Side-chain replacements in a nanobody against a Rhizobium putative quinol monooxygenase

The target is a putative quinol monooxygenase from Rhizobium, possibly a single domain of it.

Target sequence: MVRLKIHPGKLDEFKRIAADSIRVAREKDTGTIRYDIFLNDNETEAVVYEEFANPAARLEHLANLDGNVAGMLAIVDMQAVVSF

Starting nanobody, numbered sequentially along the chain: QVQLQESGGGLVMTGGSLRLSCAVSGRTSSIKLVAWFRQAPGKEREFVSGMRLDDGKTYSADSVKDRFTISRDKTKNTVYLQMNSLKPEDTAVYYCAASDIGLIMALFDRDLKTYWGQGTQVTVSS

In silico complex, binder last:
Amino acid sequence: MVRLKIHPGKLDEFKRIAADSIRVAREKDTGTIRYDIFLNDNETEAVVYEEFANPAARLEHLANLDGNVAGMLAIVDMQAVVSF
Amino acid sequence: QVQLQESGGGLVMTGGSLRLSCAVSGRTSSIKLVAWFRQAPGKEREFVSGMRLDDGKTYSADSVKDRFTISRDKTKNTVYLQMNSLKPEDTAVYYCAASDIGLIMALFDRDLKTYWGQGTQVTVSS
């Protein structure tokens, strides 16, 4: 599970990148069981819930999202990634 | 095995500049990505800037992208962080991190190996 703190004023950009990331995972990943993004009530933080079939599926997912992660790192503080 | 050694930290006035160095030694040919993180007292470690070594692609947090520049010297296996227009909120211990996987998210994955330096203190006084 990954926790994201969204920088002030970046909510709309965050939503765009998050939506595209979900689309990319759905369209390109072959072993991702779950990739969900949840905003808190005041839309200042998000939690990413990830589940992969195996370690190779996780690496595939990371490779598919590498471009989106660059944009995301510019606008959030990201906490440790945990995979199951 | 890979070792990272940061240097170049110190005390500087608001508006000043510093250049941090991260010397990479050991099995350096396996390293695909190098980045800088920082941690202020009582705060969580945060990403600052990173570089993918094969193509030179860079990554930067918005708060520093106009003031900090990451670069490398291939002949010395050294990555630099040029920090300009420093502010008191830039005060932190700065850590160099490296990965043998050329994906920036590998630095945030607890199950993938990340190499860390010991850190160098940067203090920006008003």
């Amino acid at each position: 599970m990954v926790r994201l703190k969204i920088h002030p004023g970046k909510l709309d950009e965050f939503k765009r990148i998050a939506a595209d990331s979900i689309r990319v995972a759905r369209e390109k990943d072959t072993g991702t069981i779950r990739y969900d993004i949840f905003l808190n009530d005041n839309e200042t933080e998000a939690v990413v819930y990830e589940e992969f079939a195996n370690p190779a599926a996780r690496l595939e997912h990371l490779a598919n999202l590498d471009g989106n992660v660059a944009g995301m790192l510019a606008i959030v503080d990201m906490q440790a990634v945990v995979s199951f | 095995q890979v070792q990272l050694q940061e240097s170049g930290g110190g005390l500087v006035m608001t508006g000043g500049s510093l250049r941090l160095s991260c010397a990479v030694s050991g099995r350096t040919s396996s390293i695909k990505l190098v980045a800088w993180f920082r941690q202020a007292p009582g705060k969580e470690r945060e990403f600052v800037s990173g570089m993918r070594l094969d193509d030179g692609k860079t990554y930067s947090a918005d708060s520093v992208k106009d003031r900090f520049t990451i670069s490398r010297d291939k002949t010395k296996n050294t990555v630099y962080l040029q920090m300009n227009s420093l502010k008191p909120e830039d005060t932190a211990v700065y850590y160099c991190a490296a990965s043998d996987i050329g994906l920036i998210m590998a630095l945030f994955d607890r199950d993938l190996k990340t190499y860390w330096g010991q850190g160098t203190q940067v203090t920006v006084s008003s």

All structures and binding effects described here were computed, and none was measured.

The first variant, Phe108Tyr in the nanobody's CDR3, underperformed the starting design in silico. Phe108 had rested against Leu73 and Met78 of the target, whereas the tyrosine variant could not be placed reliably. Tyrosine adds only a hydroxyl, which may have been costly to bury among such nonpolar neighbors.

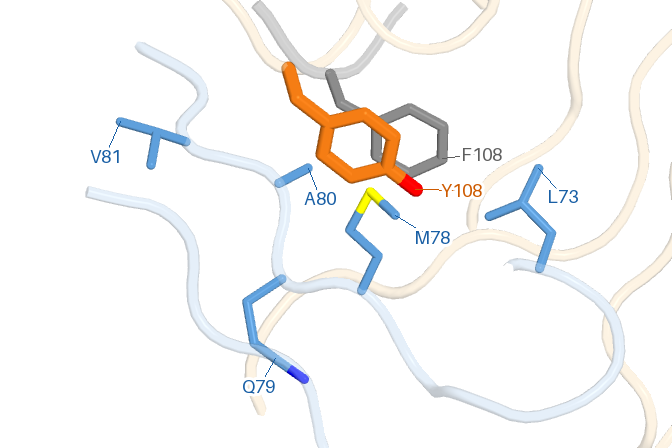
Phe108Tyr near target Leu73 and Met78, with the old side chain in gray, the new one in orange and target residues in blue. Each close-up shows one of several predicted models, with close polar atoms joined by dashes; a bond that most other predictions lack is treated as absent in the text.

Leu103Ile and Met105Ala, made together in CDR3, were predicted to weaken binding. Ile103 kept leucine's contacts with the target's helical Leu62, Ala63 and Asp66. Ala105 still touched target Leu62 and Val69 but no longer reached Met78, as methionine had. That lost reach was a plausible cause, although the paired replacements could not be judged separately.

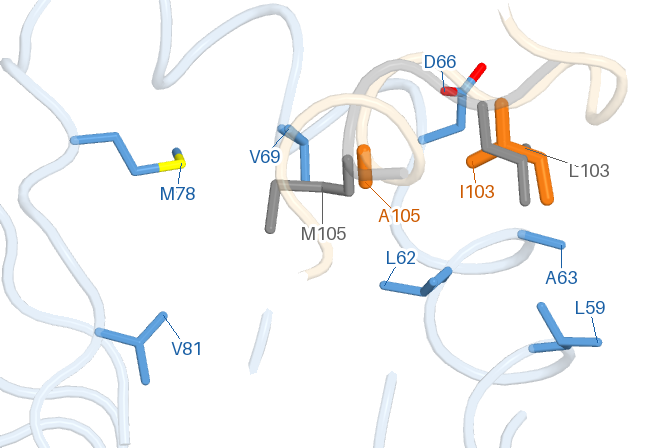
Leu103Ile and Met105Ala beside target Leu62, Ala63, Asp66, Val69 and Met78.

Combining Phe108Ile with Arg110Leu was computed to be unfavorable. The variant exchanged the ring lying against target Leu73 and Met78 for a smaller, branched side chain, and removed a CDR3 arginine that had only grazed target Val82. Its position on the target was uncertain, leaving no contacts to show which replacement mattered.

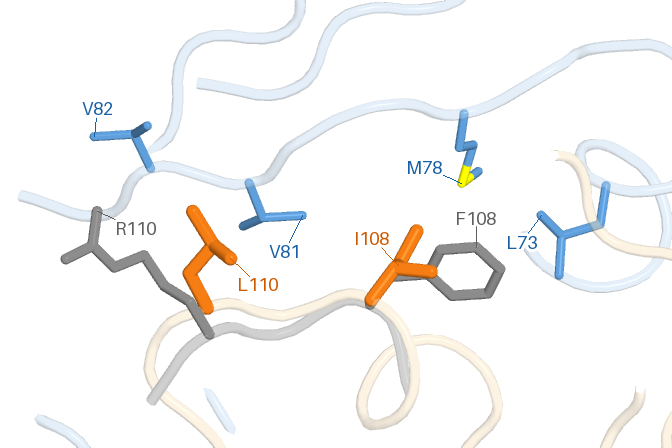
Phe108Ile and Arg110Leu with target Leu73, Met78 and Val82.

A variant carrying Phe108His and Asp111Gly underperformed by a wide margin in silico and yielded no dependable model of the complex. Histidine brought a polar ring to a nonpolar site, while glycine removed the carboxylate that had formed a salt bridge with target Arg58. Glycine could also have loosened CDR3, so several penalties may have added up.

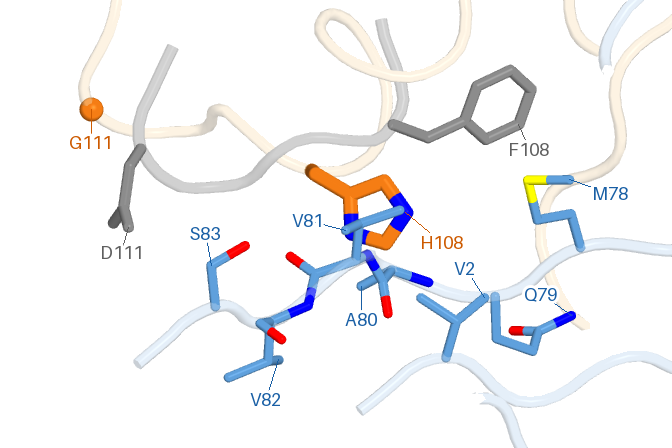
Phe108His and Asp111Gly, laid onto the earlier design's pose, near target Met78, Gln79, Ala80 and Val82.

Leu103Arg together with Phe108Tyr was predicted to weaken binding greatly, and the binding geometry was again unresolved. Since Phe108Tyr alone had done less harm, the arginine probably added a cost of its own. Leu103 had lain along target Leu62, Ala63 and Asp66, where a long, charged side chain might fit poorly despite the nearby acid.

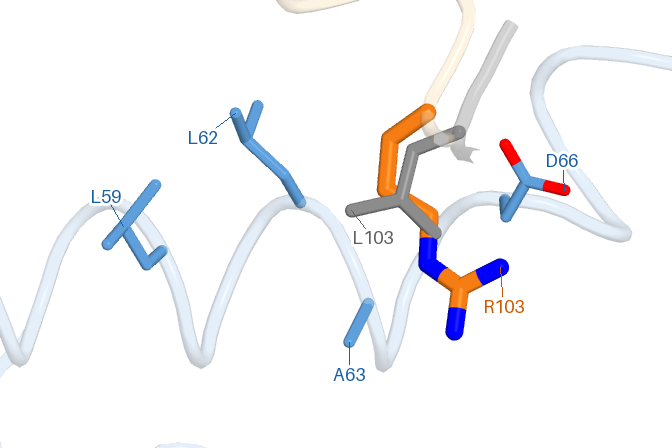
Leu103Arg beside target Leu59, Leu62, Ala63 and Asp66.

The pairing of Leu103Ser and Leu112Ile was computed to be strongly unfavorable. Serine offered little nonpolar surface to cover target Leu62 and Ala63, and isoleucine reshaped a CDR3 residue that had touched target Leu59. With no trustworthy complex to inspect, either could have been responsible. The starting design remained the running best.

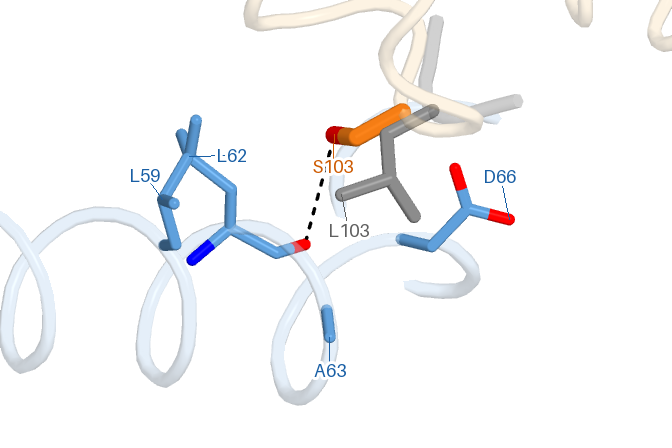
Leu103Ser beside target Leu59, Leu62, Ala63 and Asp66.

Thr114Gln, also in CDR3, outperformed the starting design in silico. Neither threonine nor glutamine made lasting contact with the target, so the contacts did not explain the gain, though an effect on the loop's shape was possible. Gln114 was carried forward in the new running best.

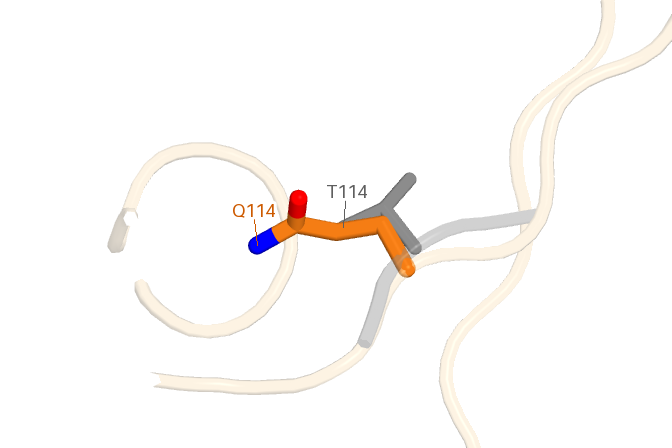
Thr114Gln, with no target residue close enough to be drawn.

Adding Asp100Glu and Asp109Leu in CDR3 was predicted to strengthen binding. Position 100 stayed clear of the target. Position 109 gave up its salt bridge with target Arg58, and the leucine lightly brushed Arg58, Leu62 and Ala80. Elsewhere, nanobody Lys57 gained a salt bridge with target Asp66 and nanobody Tyr59 settled against the same residue, while Arg110 left target Val82. Exposed salt bridges compete with water and can be worth little, which may be why one could be spared. Neither replacement could be credited alone, and both joined the running best.

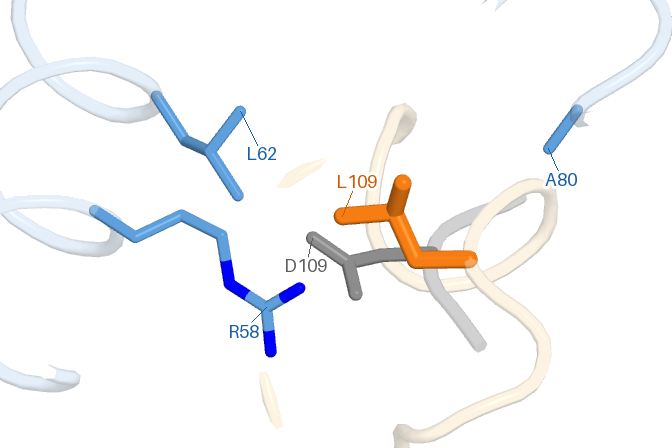
Asp109Leu near target Arg58, Leu62 and Ala80.

With Leu109Gly, the design fell far below the running best in silico. Glycine kept only a faint contact with target Arg58, and the nanobody shifted. Its Phe108 picked up target Gln79 and Ala80, but its Lys57 and Tyr59 lost their interactions with Asp66. Although leucine had touched the target only lightly, a side chain here seemed to help hold the loop and the wider interface in position.

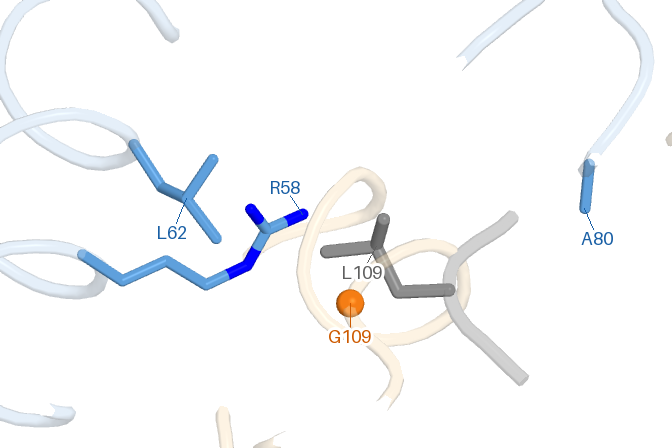
Leu109Gly near target Arg58, Leu62 and Ala80.

Shortening two leucines, through Leu109Val and Leu112Val, was computed to be highly unfavorable. Val109 skimmed target Arg58 and Leu62 but missed Ala80, and position 112 traded a marginal contact with Arg58 for one with Leu59. Nanobody Tyr59 also lost its packing against target Asp66. These modest changes hardly accounted for so large a penalty; valine's branching next to the backbone may have disturbed the loop.

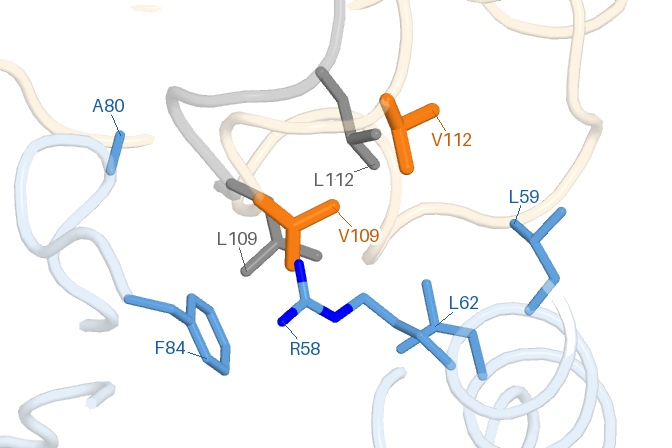
Leu109Val and Leu112Val with target Arg58, Leu59, Leu62 and Ala80.

Leu33Ile in CDR1 left predicted binding essentially unchanged. Neither side chain engaged the target consistently, and the two are alike in size and hydrophobicity. The running best kept Leu33.

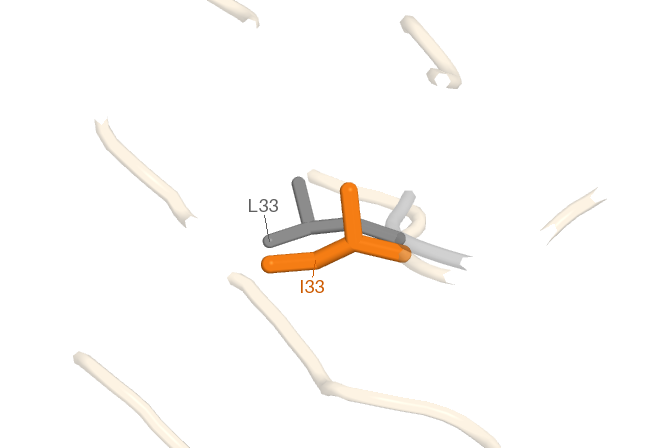
Leu33Ile, with no target residue near enough to appear.

In CDR2, Tyr59Pro was predicted to weaken binding. Tyrosine had hydrogen-bonded to target Asp66 and leaned on both Asp66 and Ala70, whereas proline retained only Ala70. Nanobody Lys57 lost its salt bridge with Asp66, and Ile104 exchanged target Leu73 for Ala70. Proline lacks a broad aromatic face and restricts the backbone, either of which could have hurt, so it was not adopted.

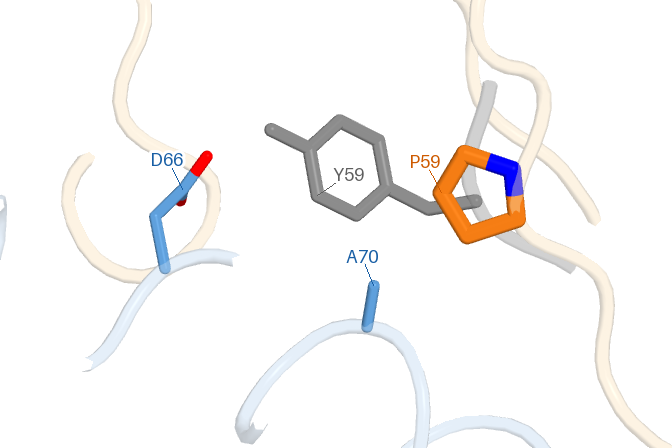
Tyr59Pro beside target Asp66 and Ala70.

Tyr59Phe, at the same position, outperformed the running best in silico. The hydrogen bond to target Asp66 disappeared, as did the Lys57 salt bridge, and the ring now met target Leu73. Nanobody Ile104 left Leu73 and gained packing against Asp66 and Ala70, while Arg110 returned to target Val82. Both proline and phenylalanine had given up the same polar interactions, which suggested that the ring mattered more than the hydroxyl. Phe59 was kept in the running best.

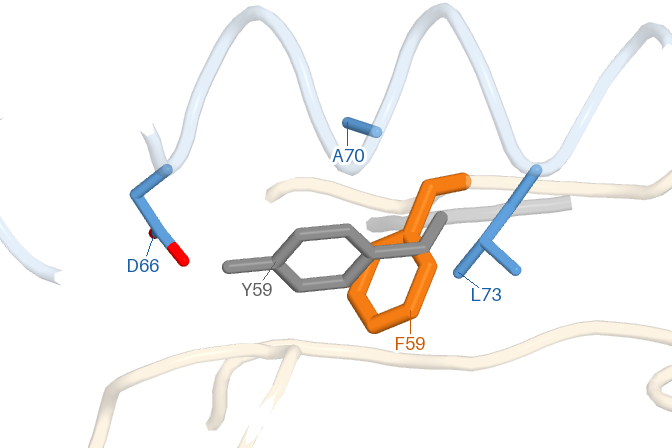
Tyr59Phe with target Asp66, Ala70 and Leu73.

The CDR3 replacement Ile104Thr was predicted to weaken binding sharply. Isoleucine had nestled against target Asp66, Val69 and Ala70 while its backbone hydrogen-bonded to Asp66, but the threonine variant had no well-defined placement. Threonine is similarly branched and could in principle make the same backbone bond, so the likely problem was a smaller, more polar side chain against this stretch of helix.

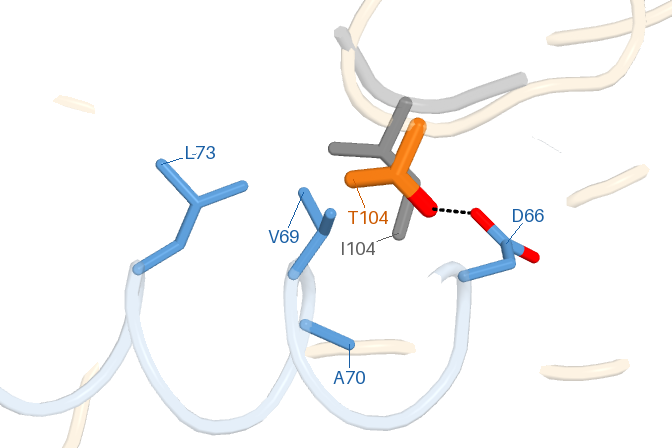
Ile104Thr near target Asp66, Val69, Ala70 and Leu73.

Arg52Lys in CDR2 was computed to be favorable. Both arginine and lysine formed a salt bridge with target Asp66, so the contacts alone gave no reason for the improvement. Lysine's smaller charged group may have fitted more easily around an aspartate that the nanobody's Leu103 and Ile104 also touched. Lys52 became part of the running best.

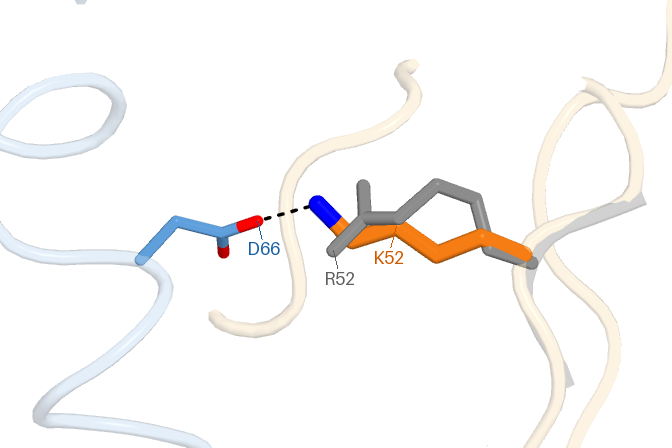
Arg52Lys beside target Asp66.

Met105Val underperformed the running best in silico. Like alanine earlier, valine preserved the contacts with target Leu62 and Val69 and lost the one with Met78. This time the replacement stood alone, supporting the inference that position 105 needed enough length to reach from the target's helix to its strand. Methionine stayed.

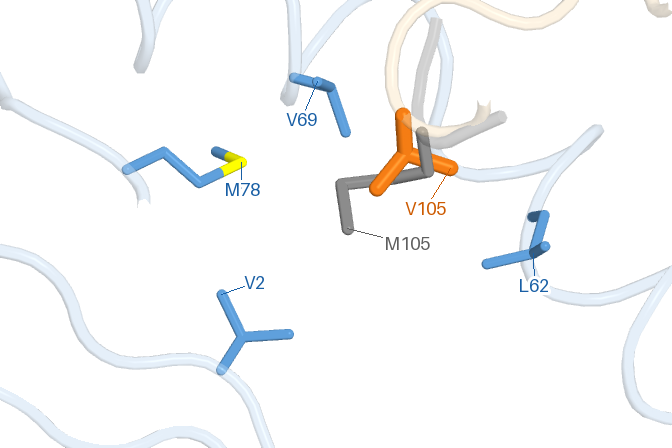
Met105Val among target Val2, Leu62, Val69 and Met78.

Phe108Ile, now on its own, was computed to be roughly neutral. Isoleucine held on to target Met78 and lost Leu73, while nanobody Leu109 made firmer contact with target Leu62, perhaps in compensation. An aromatic ring thus appeared dispensable in this background. The earlier penalty with Arg110Leu could have come from that second replacement or from the different starting point. The running best retained Phe108.

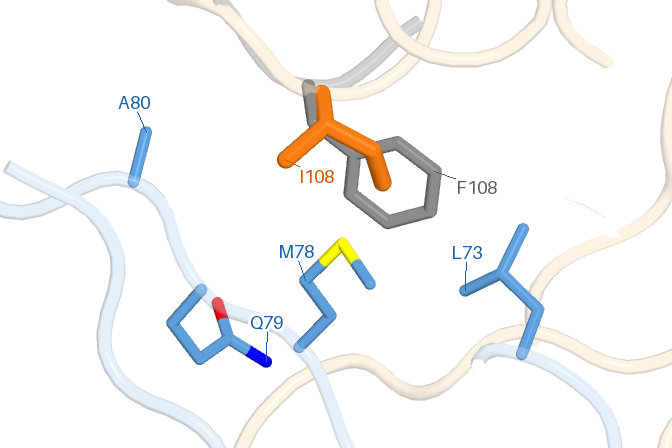
Phe108Ile near target Leu73, Met78, Gln79 and Ala80.

The overall best design carried Arg52Lys, Tyr59Phe, Asp100Glu, Asp109Leu and Thr114Gln. It far outperformed the starting nanobody in silico, and its interface was modelled with confidence.

Final sequence: QVQLQESGGGLVMTGGSLRLSCAVSGRTSSIKLVAWFRQAPGKEREFVSGMKLDDGKTFSADSVKDRFTISRDKTKNTVYLQMNSLKPEDTAVYYCAASEIGLIMALFLRDLKQYWGQGTQVTVSS

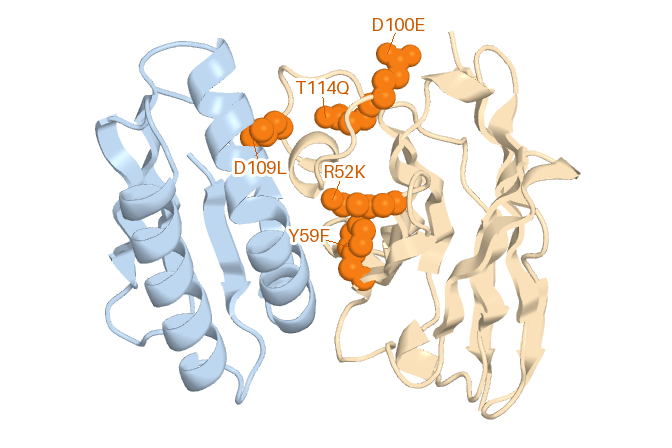
The whole final complex, with the target in pale blue, the nanobody in pale orange and side chains that differ from the start as orange spheres.

Overall, the predictions favored nonpolar coverage of the target's helical Leu62, Ala63, Val69, Ala70 and Leu73, extending to Met78 on a strand. The nanobody supplied this with leucine at 103, isoleucine at 104, a long methionine at 105, phenylalanine at 59, and phenylalanine or, about equally, isoleucine at 108. Leucine at 109 was preferred to glycine despite its sparse contacts. Around this core, Lys52 and the backbone of Ile104 engaged target Asp66, and Asp111 paired with target Arg58. In the nanobody's framework, Phe47 met target Leu73, Glu44 met Gln79, and Asp62 formed a salt bridge with Lys10 and a backbone hydrogen bond with Ala74, while Glu46 sat near the like-charged Asp77; none of these framework positions was varied. The predictions argued against polar side chains at nanobody positions 103, 104 and 108, short ones at 105, proline at 59 and glycine at 109, with the evidence at 103 resting on paired replacements. They favored preserving the nonpolar fit over keeping every hydrogen bond or salt bridge.